Mutating a minibinder against a Bradyrhizobium protein

The target was a gamma-glutamylcyclotransferase family protein from an unclassified Bradyrhizobium.

Target sequence: MTVHLFVYGTLMRRARHPMAALLAAHADFVDEGQYAGRLYRVAHYPGVVPSQRPGEVVFGDIYRLRHPERLLRRLDVYEQAAFQSRRPVQYVRALQPVTLRDGASLDAFVYLYNRPVAGLTRIRRGRFLPARR

Starting binder sequence: MRDGEKPRVNSYLPQPADRRVLRLIVRRVLRVVRRLRGLVERTEFYYPGEDGITYYVVINFVDDGELVLVHIYDAATGREVKEVLLTYE

Folding the sequences together gives this model.
Amino acid sequence: MTVHLFVYGTLMRRARHPMAALLAAHADFVDEGQYAGRLYRVAHYPGVVPSQRPGEVVFGDIYRLRHPERLLRRLDVYEQAAFQSRRPVQYVRALQPVTLRDGASLDAFVYLYNRPVAGLTRIRRGRFLPARR
Amino acid sequence: MRDGEKPRVNSYLPQPADRRVLRLIVRRVLRVVRRLRGLVERTEFYYPGEDGITYYVVINFVDDGELVLVHIYDAATGREVKEVLLTYE
Repeated sequence: MTVHLFVYGTLMRRARHPMAALLAAHADFVDEGQYAGRLYRVAHYPGVVPSQRPGEVVFGDIYRLRHPERLLRRLDVYEQAAFQSRRPVQYVRALQPVTLRDGASLDAFVYLYNRPVAGLTRIRRGRFLPARR
Repeated sequence: MRDGEKPRVNSYLPQPADRRVLRLIVRRVLRVVRRLRGLVERTEFYYPGEDGITYYVVINFVDDGELVLVHIYDAATGREVKEVLLTYE
């Protein structure tokens, strides 16, 4: 079974994060793509919530996973790490439609932000940029 | 298991400076990991830094410690100050 993952934050190739390198070592980059959602700044990393409003899109990288069960287990621990373990997990992984550059749709896993977004800064461009300094 | 096994260490700093206290915390982390790898899935501890900041350190052992994920926080604010990825192979 072919399994895809859409990443929009620290796991993107441009983020140059060690976990992004781990993902890239165990997956094949397919294309850049977009997801129907709203992007927020959570900390040094972003979070996305679904949206069906026109013009609300999030940009990211699409990977095909070579060994999805093992890799997703590792990514789930990374994405669910929290300062205090009794709080709700920050992200949940869900299968979501994403759109490739050519307009084609495919189903990919997305880590969706799972805490309130009130008070978070919206990244209206829908594109996370790591700090340039 | 031999204590001589060495991981590949990759770090990420949300802020640009790798302060001395953070390097000391990583040294403590490496000792903790050597002792606990393969025995537990998660451990955590506080580290009172010489800079007056108390840090909170979370260590997750994945796949029996083949991958070790380390998060270091300022305990008062909850802000993450360093991440460390340890891979064994």

All structures described here, and all gains, losses and neutral effects, were computed rather than measured.

The first step made N10L+L69F in the binder, and the predicted verdict on binding was neutral. Position 10, on strand 1, lay against target P18 as either residue. On strand 4, F69 kept leucine's contacts with target V77 and Y78 and also reached M19 and R74, while binder E83 gained a hydrogen bond and packing with target Y78. The added contacts brought no net benefit, so the starting design remained the parent.

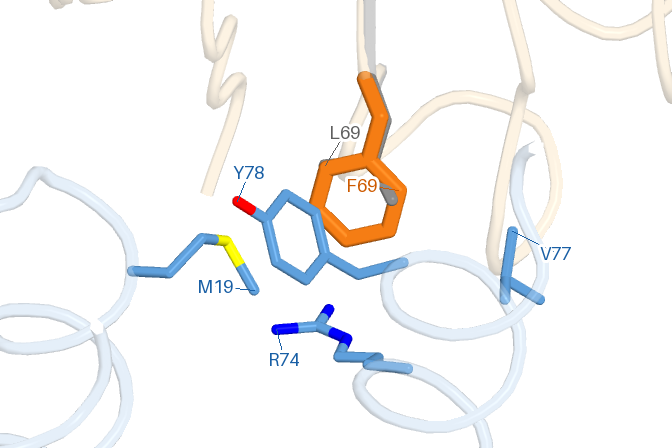
L69F is shown with the old side chain in gray, the new one in orange, and target M19, R74, V77 and Y78 in blue. Here and below, any dashes link polar atoms that lie close in one sampled model; only those that persist from model to model count as bonds in the text.

Consider next L69R, which was predicted to worsen binding greatly. Leucine had rested on target V77 and Y78, whereas the mutant could not be placed reliably on the target. A positive charge probably suited neither this hydrophobic patch nor the nearby target R74.

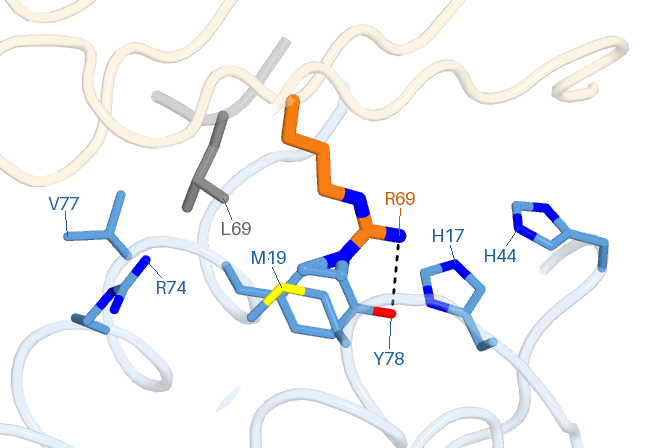
L69R is shown with target M19, R74, V77 and Y78.

The Y12E+H71I variant's predicted affinity decreased. In the parent, Y12 had met target H17, P18 and H44, and H71 had met target Y78 and A81. The variant had no dependable bound structure. Losing either ring could have cost packing, but the two effects could not be separated.

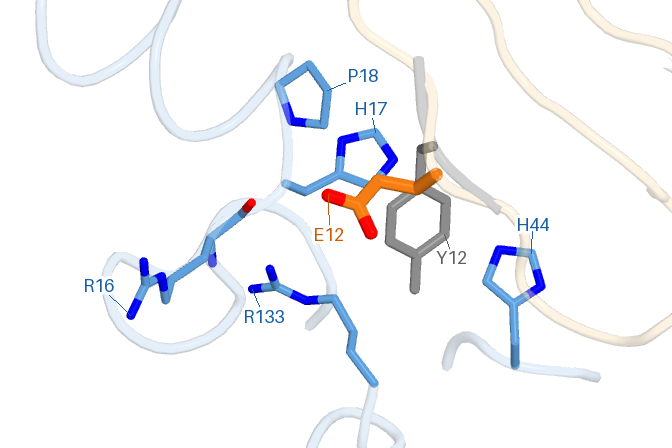
Y12E is shown near target H17, P18 and H44.

For E66N, the computed verdict was unfavorable. E66, on strand 4, had formed salt bridges with target R70 and R74. The mutant's binding mode was uncertain, but a shorter, neutral amide presumably could not replace that charge pairing.

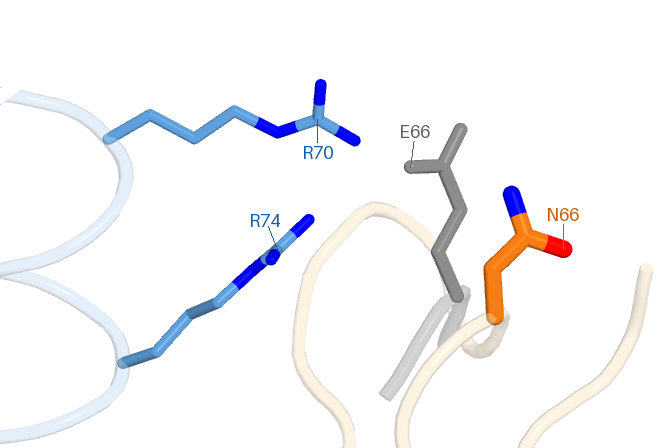
E66N is shown beside target R70 and R74.

Consider Y73W, which improved modelled binding. Tyrosine on strand 4 had leaned on target F83, and tryptophan kept that contact while adding target A82. The broader indole ring probably covered this nonpolar stretch of loop more fully. This variant became the parent.

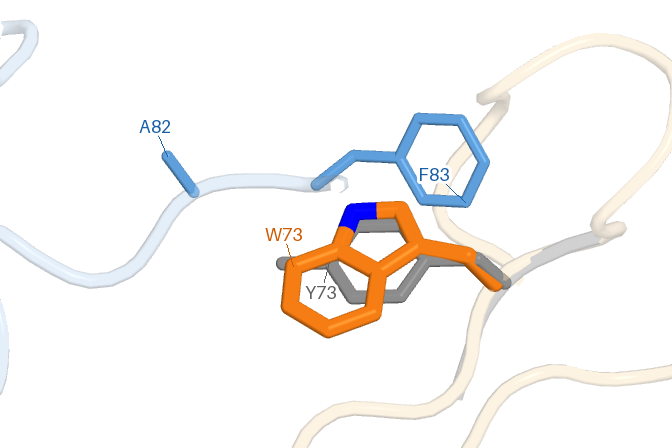
Y73W is shown with target A82 and F83.

The L67P+E83A variant's expected affinity fell sharply relative to the new parent. L67 had contacted target L22 and R74, and E83 had hydrogen-bonded to target H17. No trustworthy complex emerged for the variant. Proline, which lacks a backbone amide hydrogen, may have disrupted strand 4, although alanine's inability to keep the hydrogen bond could also have mattered.

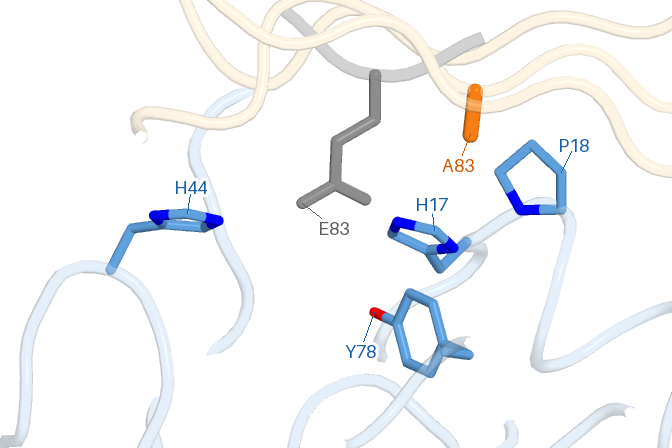
E83A is shown with target H17, P18, H44 and Y78.

Turning to D63E+G78V, the predicted verdict was strongly unfavorable. Both sites lay in binder loops: D63 had formed salt bridges with target R70, R73 and R74, while G78 had only grazed target F83. The variant's placement was unresolved. Since glutamate preserved the charge, its extra length may have been at fault, or valine may have strained a loop that needed glycine's flexibility.

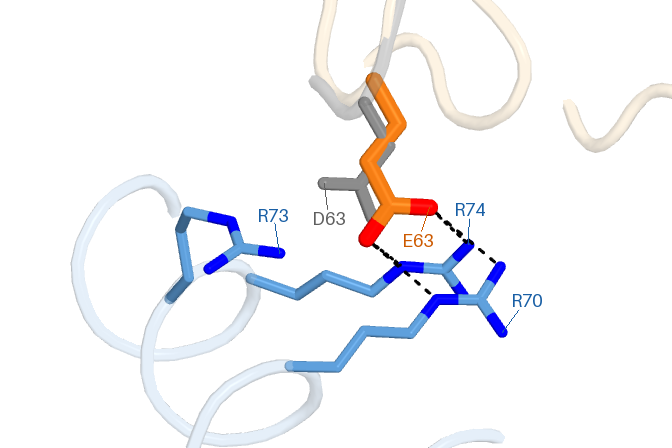
D63E is shown with target R70, R73 and R74.

Take D63W, which greatly weakened computed binding. A bulky, uncharged ring replaced the carboxylate that had paired with target R70, R73 and R74, and no clear docking arrangement remained. Together with the preceding step, this suggested that the arginine cluster preferred a compact acid.

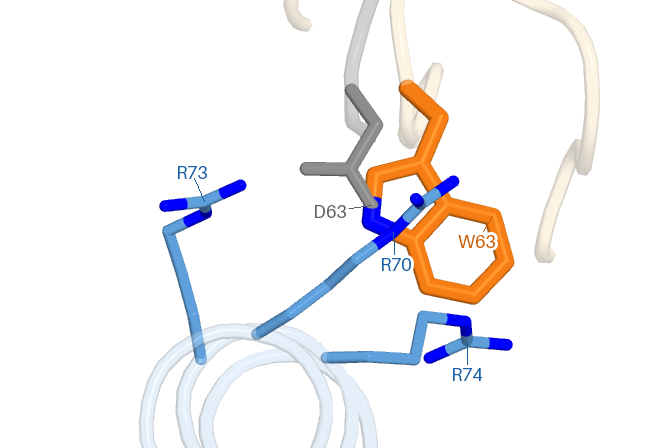
D63W is shown beside target R70, R73 and R74.

The Y12D+E66L variant's predicted affinity dropped steeply. The mutations removed both the ring that had lain against target H17, P18 and H44 and the acid that had paired with target R70 and R74. New contacts could not be assigned with confidence. The result agreed with earlier losses involving these positions, without showing which mattered more.

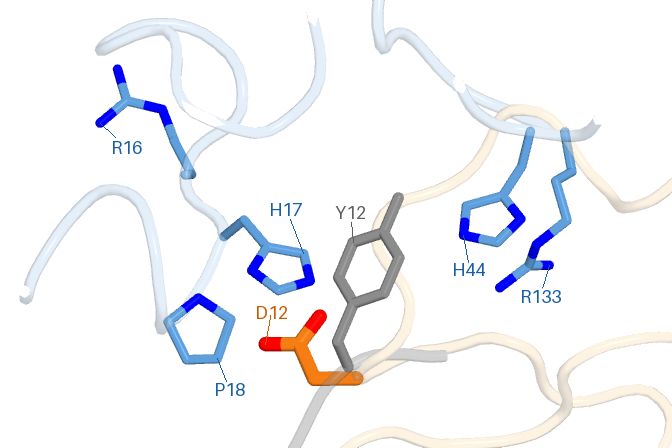
Y12D is shown near target H17, P18 and H44.

For R42L, the modelled verdict was strongly unfavorable. R42, on strand 2, had only brushed target S85, and leucine made no consistent contact with the target. So small a change in contacts did not explain so large a loss.

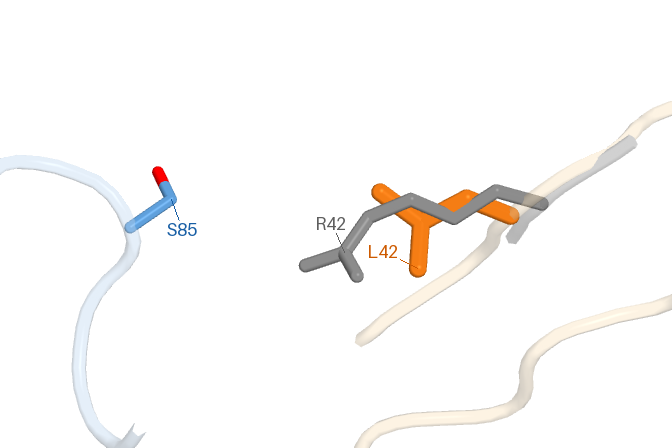
R42L is shown with target S85.

Consider H71R+E83F, which was predicted to improve binding greatly. In the parent, H71 had contacted only target A81; arginine kept that contact, lay along target Y78 and hydrogen-bonded to its backbone. On strand 5, binder F83 traded glutamate's hydrogen bond to target H17 for packing against H17, P18, M19 and Y78. Binder L69 also gained contact with target M19. An aromatic ring plausibly suited this largely nonpolar surface better than an acid, though the step could not divide the credit. Both mutations joined Y73W in the parent.

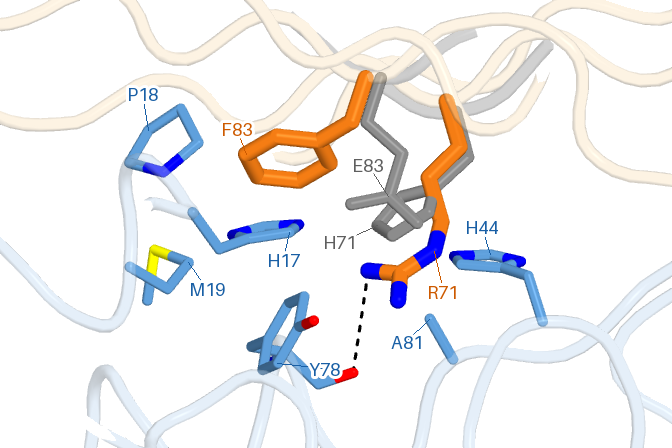
H71R+E83F is shown with target H17, P18, M19, Y78 and A81.

The E66D+E80L variant's computed affinity decreased from that of this parent. Aspartate scarcely reached target R70 and R74, where glutamate had made salt bridges, while loop position 80 stayed against target H44. Binder P16 gained contact with target R133, but binder L69 lost target M19. The shorter acid was a plausible cause, though it was not tested alone.

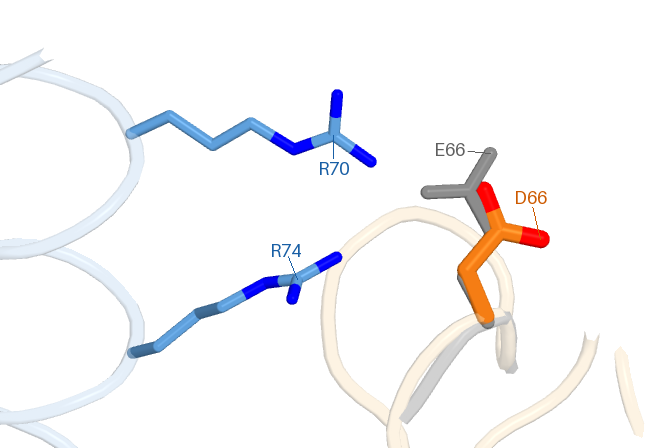
E66D is shown beside target R70 and R74.

Looking at R71Y+E80R, the predicted verdict was strongly unfavorable. Y71 preserved the backbone hydrogen bond to target Y78 and the packing with Y78 and A81, and R80 kept target H44 while adding Y45. These contacts did not account for the loss; the altered charge at either site may have contributed.

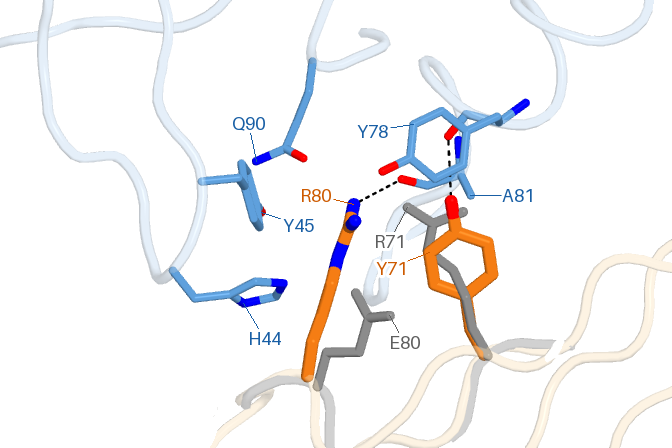
R71Y+E80R is shown with target H44, Y45, Y78 and A81.

Consider E89D, which left expected binding about the same. Neither acid, at the binder's C-terminus, made lasting contact with the target, which was probably why length mattered little. The parent was retained.

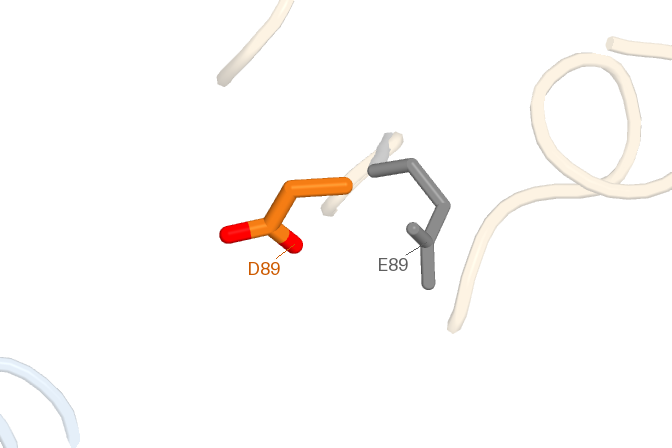
E89D is shown with no target residue close enough to draw.

The K82L variant's predicted affinity was essentially maintained. Although it adjoined binder F83 on strand 5, position 82 did not consistently engage the target as lysine or leucine. The mutation was not carried forward.

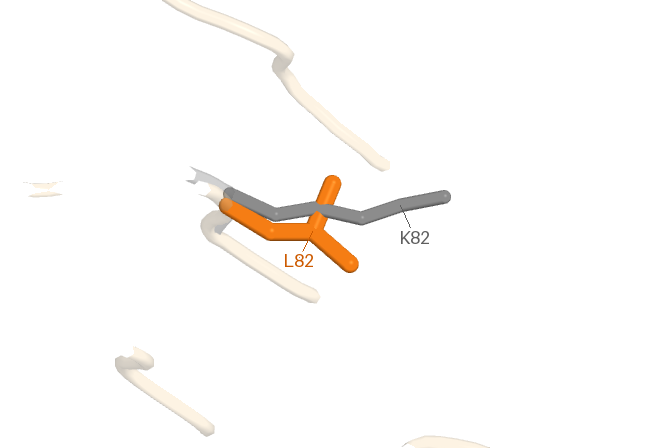
K82L is shown with no target residue in drawing range.

For binder F83T, the computed verdict was strongly unfavorable. Threonine kept contact with target H17 but lost P18, M19 and Y78, and binder L69 also lost target M19. This single mutation showed that the phenylalanine mattered in the parent, probably because it filled a space that a small polar side chain could not.

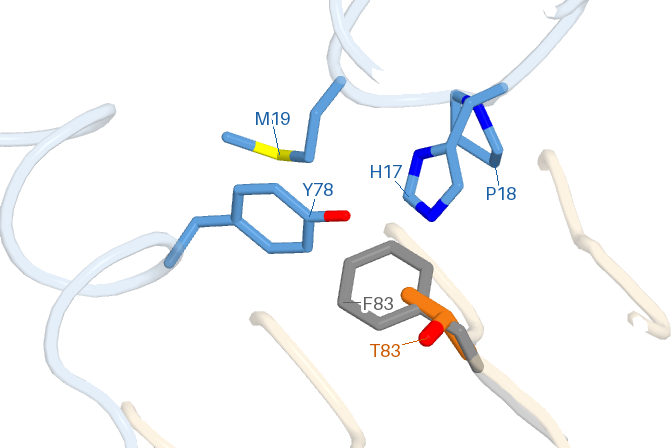
F83T is shown with target H17, P18, M19 and Y78.

The best design overall therefore carried H71R+Y73W+E83F. It was predicted to bind far better than the starting design, and its interface was modelled with confidence.

Final binder sequence: MRDGEKPRVNSYLPQPADRRVLRLIVRRVLRVVRRLRGLVERTEFYYPGEDGITYYVVINFVDDGELVLVRIWDAATGREVKFVLLTYE

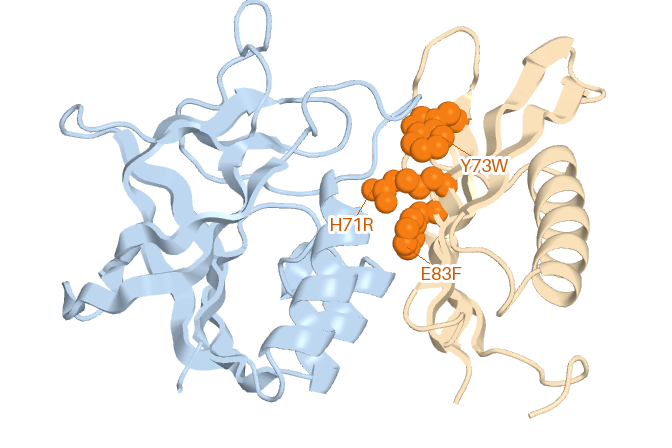
The whole final complex is shown with the target in pale blue, the binder in pale orange, and the H71R+Y73W+E83F side chains as orange spheres.

The predictions favored large aromatic side chains at two binder positions: phenylalanine at 83, against target H17, P18, M19 and Y78, and tryptophan at 73, against target A82 and F83. Binder R71 added packing and a hydrogen bond to the backbone of target Y78, though its own benefit was never isolated. Position 69 appeared to need a hydrophobic residue facing target V77 and Y78, with no evident reward for extra bulk. Binder Y12 and L67 also seemed worth keeping, on the evidence of paired mutations.

Opposite the target's helical R70, R73 and R74, the predictions favored acids, apparently of a particular reach: aspartate at binder position 63 and glutamate at 66. They also favored keeping binder R42, which hydrogen-bonded to target S85 in the final model. The changes to avoid were neutralizing those acids, placing a positive charge at 69, putting a small polar residue at 83 and, less certainly, introducing proline into strand 4.